A binder for this site had to satisfy several kinds of chemistry at once: strand backbone in need of hydrogen-bond partners, nonpolar side chains that favor burial, and charged residues scattered among them. The target was a DUF402 domain-containing protein from Actinomycetes.

Target sequence: MRVIRDDADGLVLWLPGGTPVLRAVLSDGRHMRETPLHERHRGGRASKRDVWRGDGVLKIAPTGAPWSVWVFWDADRHHRCWYINLEQRHVRDDAGIVTRDHELDVIVWPDGSTEIKDDDDLAAAVAAGRFTEHEAATFADDAQAAIRVVESWSPPFSSGWETWRPDPTWPTPQLPDDLASDH

The starting point was a 67-residue minibinder: RRFRLLISRYLFNENGEIFAVLNLYYDSEDGEYEIYLFTDDGITQVAESDDYDEAEEIFEEIARLLR

This is the structural model for those sequences.
Amino acid sequence: MRVIRDDADGLVLWLPGGTPVLRAVLSDGRHMRETPLHERHRGGRASKRDVWRGDGVLKIAPTGAPWSVWVFWDADRHHRCWYINLEQRHVRDDAGIVTRDHELDVIVWPDGSTEIKDDDDLAAAVAAGRFTEHEAATFADDAQAAIRVVESWSPPFSSGWETWRPDPTWPTPQLPDDLASDH
Amino acid sequence: RRFRLLISRYLFNENGEIFAVLNLYYDSEDGEYEIYLFTDDGITQVAESDDYDEAEEIFEEIARLLR
Repeated sequence: MRVIRDDADGLVLWLPGGTPVLRAVLSDGRHMRETPLHERHRGGRASKRDVWRGDGVLKIAPTGAPWSVWVFWDADRHHRCWYINLEQRHVRDDAGIVTRDHELDVIVWPDGSTEIKDDDDLAAAVAAGRFTEHEAATFADDAQAAIRVVESWSPPFSSGWETWRPDPTWPTPQLPDDLASDH
Repeated sequence: RRFRLLISRYLFNENGEIFAVLNLYYDSEDGEYEIYLFTDDGITQVAESDDYDEAEEIFEEIARLLR
């Protein structure tokens, strides 16, 4: 990973490698069918490896926000979407910054349209006692606040991050050991 | 979605600079909580457990030890 910006406006991190979130975002049928099924039939290692081999993600955490904004690109380096991850407002301690996922996400498509994801996951978390109904209502309000930022096209959506590129001189990251063995 | 991110910790070095990200995921296909470390060199799986409370304890211990 690389720190791109860390200032009063927030944190910007580059995480090379894939993320399970990108595959869920691309689940419009066509993109899921582009992955060869026979590679997945070689066992769970092939599926795990496919998830971790993506193009990386840029994570943008605005100061004080109960969300981060993740930027995804497709294989042709075209901007695929923005992903608003609802999460605990960042807590700093002497060991680092911590955040916990709130099981609620918003996809922002390049045309500016929005789509709320994982409502069922938040409902399941409430039923399991991980969150109260009051907390879940707060998370839903936070998602609506994030959507209003999109509707006004304010930072970070207006900041040009969709054109950002990792430095080509950065070395190829090592994958986890059990995935790297298949080279 | 196979991997669900549960907790993320951005780790400070002795100078208060972020040098790594530690992520706790749930892998729904293996039924395991898995902990990954992201550094400048790449991505390493550093632990796993089938119990959430154990995984969270390991996560916090690793975060403390990596300072």

All structures and binding changes described here were computed, and none was measured in the lab. Each round placed mutations in the template, meaning the best design so far. At the outset, the binder's first strand paired with the target backbone from A95 to D101, while its third and fourth strands touched target M1, W52 and P176.

In round 1 the binder carried I7R+Q45I, and it was predicted to bind far less readily. Binder I7, in the first strand, had rested against target R100, while Q45, in the fourth, had only grazed the target. The variant gave no reliable model of the complex. An arginine facing another arginine may have been repelled, although Q45I could also have contributed.

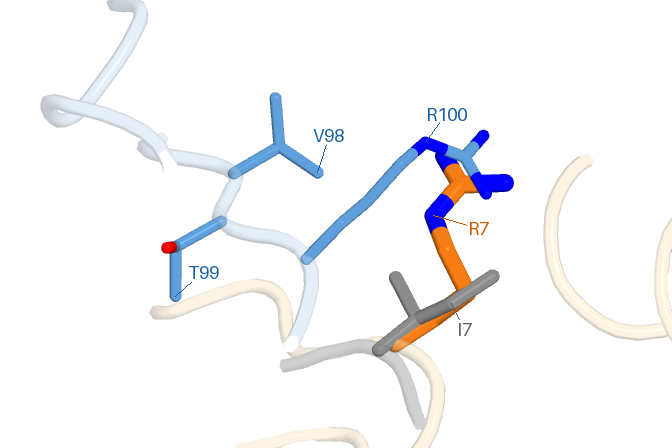
I7R laid onto the earlier design's pose near target V98, T99 and R100, with the old side chain gray, the new one orange and target residues blue. Only one of the repeated predictions is pictured each time, with dashes for its possible hydrogen bonds; a bond that most other predictions lack is treated as absent in the text.

Introduced in round 2, S8T+T44I+R67Q improved the predicted affinity. Binder T8 kept serine's backbone pairing with target T99 and added side-chain packing there, as might be expected from an extra methyl group. In the fourth strand, I44 reached target L175, where threonine had made little contact. At the binder's C-terminus, Q67 gave up arginine's salt bridge to target D94. The whole pose also shifted, so no single mutation could be credited. This variant became the template.

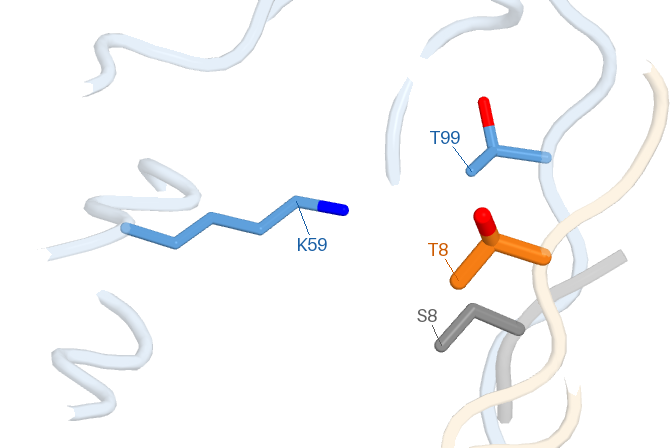
S8T beside target K59 and T99.

Round 3 set D30M+D41Y against that template, and its predicted binding was superior. Both positions lay in binder loops. D30 had formed a salt bridge with target R23 and contacted H31, whereas M30 made a backbone hydrogen bond to target R33. Y41 traded aspartate's backbone pairing with target Q174 for packing against L175, P176 and L179. An aromatic ring suits such a nonpolar patch, but its share of the gain was unknown. Both mutations were carried forward.

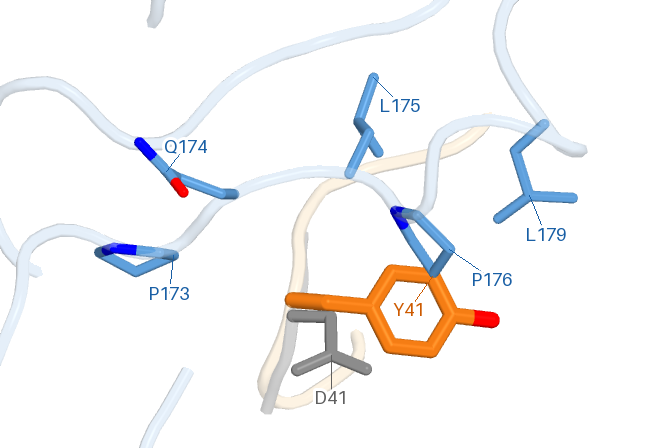
D41Y beside target P173, Q174, L175, P176 and L179.

With L5N+R9T in round 4, the binder was expected to bind about as before. In the first strand, N5 lost leucine's contact with target W70. T9 still lay against target V98 but lacked arginine's hydrogen bond to the backbone of target A95. Neither lost contact appeared essential, and the template was kept.

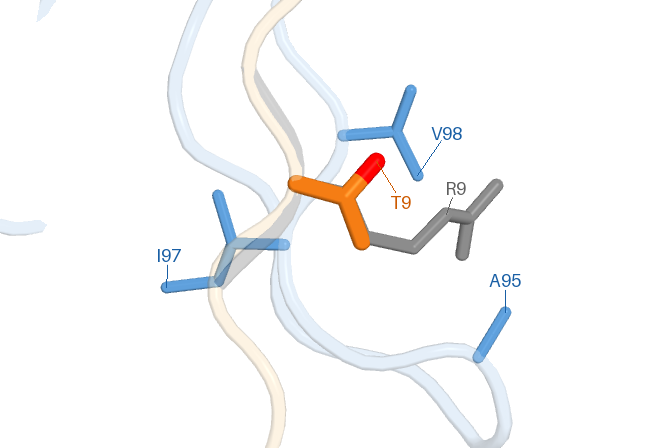
R9T beside target A95, I97 and V98.

In round 5, Y36E+F38A roughly conserved the predicted affinity. In the binder's third strand, Y36 had hydrogen-bonded to target R23, and E36 instead formed salt bridges with target R23 and R33. A38 gave up phenylalanine's packing on target L15. Better charge pairing may have offset the lost nonpolar contact, or both may have mattered little. Binder Y10 also lost a hydrogen bond to target K59. The template stayed.

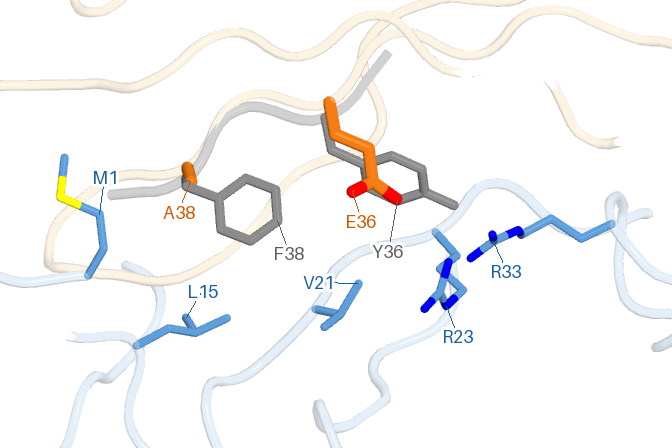
Y36E+F38A among target M1, L15, V21, R23 and R33.

The T8E+R9Y variant of round 6 was essentially indistinguishable from the template in predicted binding. Binder E8 retained the backbone pairing with target T99 and gained a salt bridge to K59, but it also approached the like-charged target E87. Y9 lay along target G96, I97 and V98 in place of arginine's hydrogen bond to A95. Strand pairing uses main-chain atoms, which may explain why such different side chains were tolerated. Neither mutation was adopted.

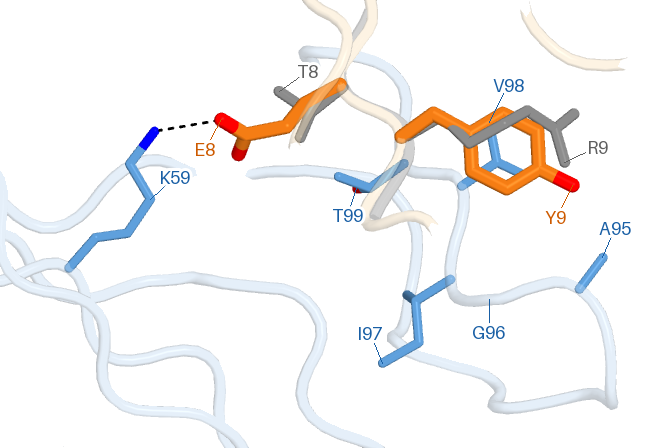
T8E+R9Y beside target K59 and the stretch from A95 to T99.

Carrying R1K+G42V in round 7, the binder was predicted to bind less readily. Its N-terminal R1 had engaged target Y83, D105 and D118, whereas K1 found no lasting partner. V42, in the fourth strand, packed against target P20, L22 and L175, which glycine had scarcely reached, but binder Y41 lost its hold on target L175 and P176. The added bulk may have displaced its neighbor, and lysine cannot offer arginine's spread of hydrogen-bond donors. The template was unchanged.

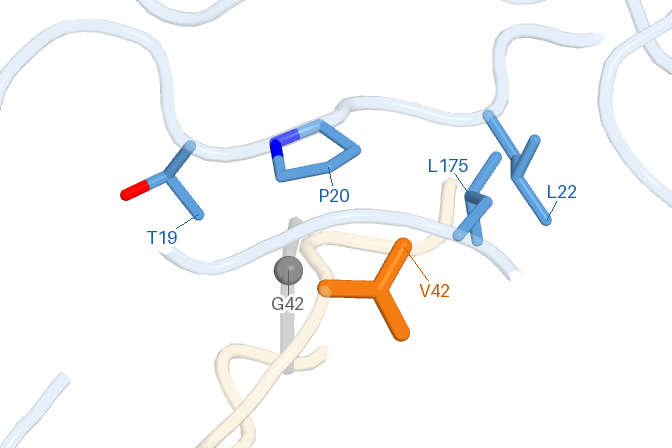
G42V among target T19, P20, L22 and L175.

Introduced in round 8, Y10D+E56K severely compromised the predicted affinity. Binder Y10, in the first strand, had covered target L11, L13 and I97 and hydrogen-bonded to K59. E56, in the binder's helix, had formed a salt bridge with target R100. No dependable complex emerged. Placing a carboxylate on a nonpolar patch and reversing a paired charge were both plausible causes, and the variant was dropped.

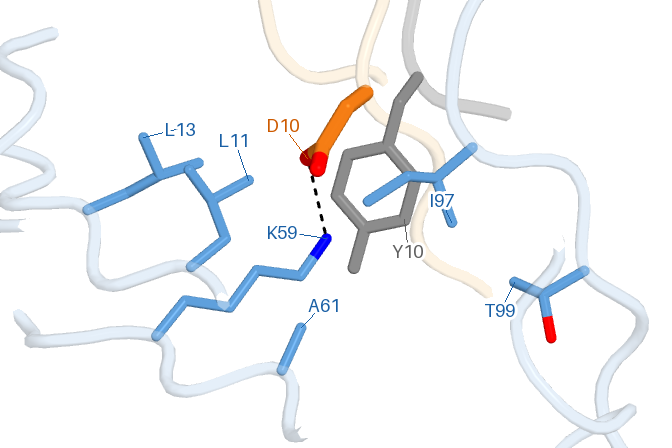
Y10D at target L11, L13, K59, A61, I97 and T99.

Round 9 compared E29D+Y41D with the template and found about the same predicted binding. Binder loop position 29 had no stable target contact with either acid. Restoring D41 replaced the tyrosine's packing with backbone hydrogen bonds to target Q174 and L175. This loop could apparently engage in either way, which cautioned against crediting round 3 to tyrosine alone. The template kept Y41.

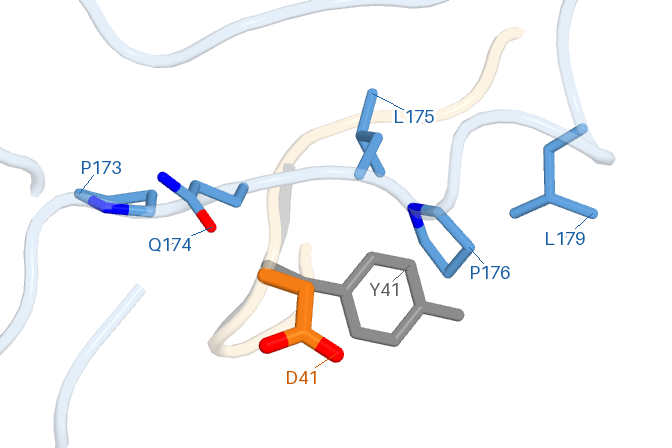
Y41D beside target P173, Q174, L175, P176 and L179.

With Y10F+E17I+I43E in round 10, the binder was expected to bind far less readily. Binder F10 preserved the ring's packing but could not hydrogen-bond to target K59, and loop position 17 had little contact before or after. In the fourth strand, E43 kept the backbone pairing with target P20 and L22 but lost isoleucine's packing on L15, T19 and V21. The pose shifted too. Since the K59 bond had vanished without penalty in round 5, a charge at nonpolar position 43 seemed the likelier cause, though it was not isolated. The template stood.

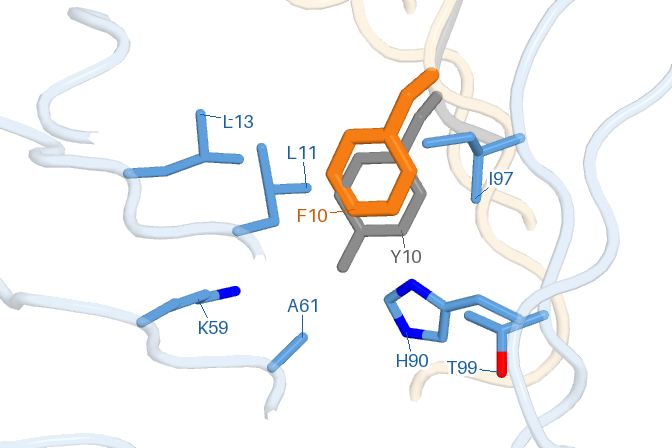
Y10F among target L11, L13, K59, A61, H90, I97 and T99.

In round 11, Y10A+Y41L sharply reduced the predicted affinity. No trustworthy pose was obtained, so the new contacts were unknown. Alanine was too small to cover target L11, L13 and I97 as binder Y10 had, while leucine replaced the ring that lay on target L175, P176 and L179. Because position 41 had already accepted aspartate, suspicion fell mainly on Y10A. Neither was kept.

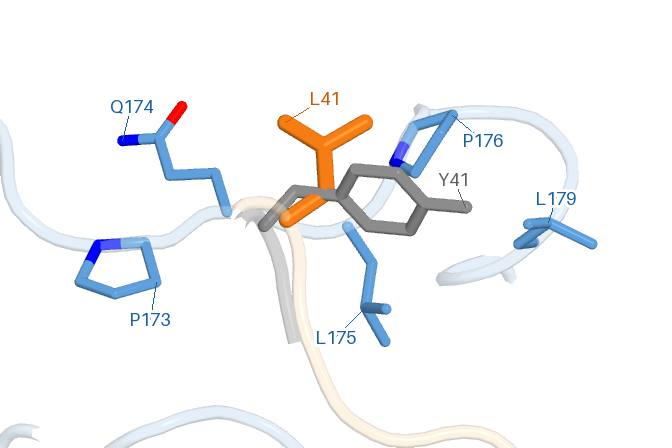
Y41L beside target P173, Q174, L175, P176 and L179.

The Y36W+E48A variant of round 12 roughly matched the template in predicted binding. Binder W36 packed against target V21 and R23 instead of hydrogen-bonding to R23. A48, in the fourth strand, lost glutamate's salt bridge with target R45. Either the changes canceled or both positions were permissive, and the template remained.

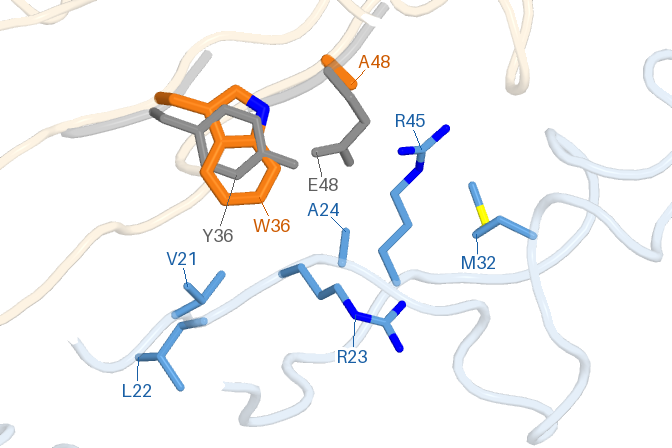
Y36W+E48A near target V21, L22, R23, A24, M32 and R45.

Given Y10A+M30Y+E48M in round 13, the binder was predicted to bind far less readily. The mutations altered the residues that had contacted the target's L11 patch, R33 and R45, respectively, and no credible complex was modelled. Round 12 had tolerated losing the R45 salt bridge, and Y10A had now fared badly with different partners. That strengthened the inference that binder position 10 needed its ring, although M30Y was not excluded. The variant was discarded.

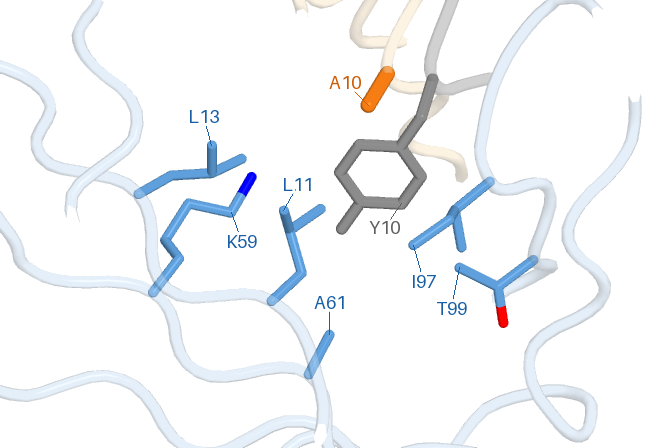
Y10A at target L11, L13, K59, A61, I97 and T99.

Introduced in round 14, F12L+Y36H improved the predicted affinity. In the first strand, binder L12 kept phenylalanine's contacts with target G96 and I97 but not R92, while H36 lost tyrosine's hydrogen bond to target R23. These losses did not explain a gain. Nearby, however, binder R9 regained a salt bridge with target D93 and Y10 added packing on target H90, so the smaller leucine may have let the strand settle better. This variant became the template.

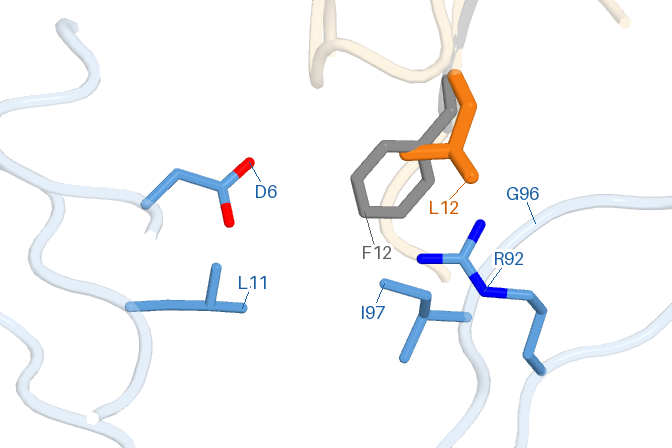
F12L near target D6, L11, R92, G96 and I97.

Round 15 set R1K+I43L+Q67F against the new template, and its predicted binding was inferior. This time binder K1 kept the salt bridge with target D118, and F67 added contact with target D94. L43 held its backbone pairing and its packing on target V21, but lost isoleucine's contacts with L15, T19 and W52. Leucine branches farther from the backbone and may have fitted less well, although R1K had also appeared in an earlier weaker variant. The template was retained.

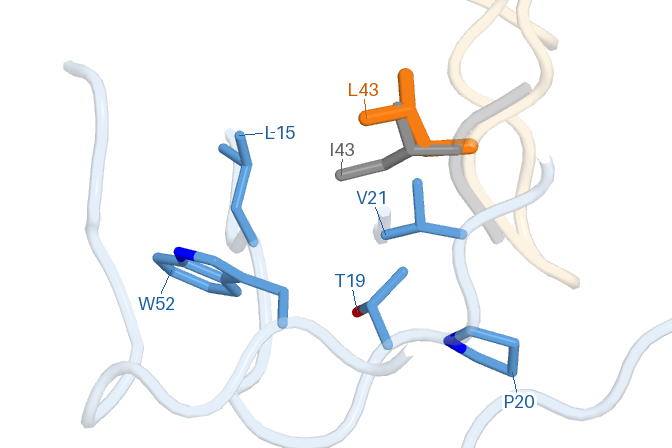
I43L among target L15, T19, P20, V21 and W52.

The best design was therefore that of round 14, carrying S8T+F12L+D30M+Y36H+D41Y+T44I+R67Q. Its interface was modelled with confidence, and its predicted binding was far better than the starting design's.

Final sequence: RRFRLLITRYLLNENGEIFAVLNLYYDSEMGEYEIHLFTDYGIIQVAESDDYDEAEEIFEEIARLLQ

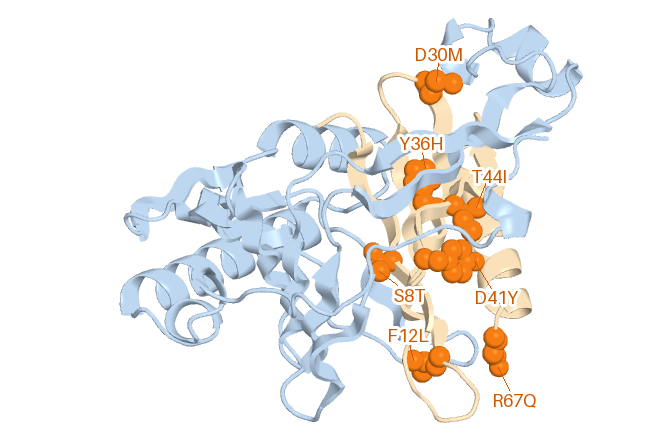
The final complex, with the target pale blue, the binder pale orange and side chains that differ from the start shown as orange spheres.

Overall, the predictions favored a binder that paired its first strand with target I97 to D101 and its fourth with target P20 and L22, with nonpolar side chains anchoring each. Binder position 10 appeared to need an aromatic ring, best supported as tyrosine, over target L11, L13, H90 and I97. Position 43 appeared to need isoleucine against target L15, T19, V21 and W52. The favored design also kept I7 and an acidic E56 beside target R100, arginine at position 1 near target D118, and glycine at 42. Binder positions 5, 8, 9, 36, 38, 41 and 48 accepted varied chemistry.

The predictions disfavored small or acidic residues at binder position 10, glutamate or leucine at 43, positive charges facing target R100, and, less clearly, lysine at 1 or bulk at 42. Because mutations always came in groups, each of these preferences remained an inference.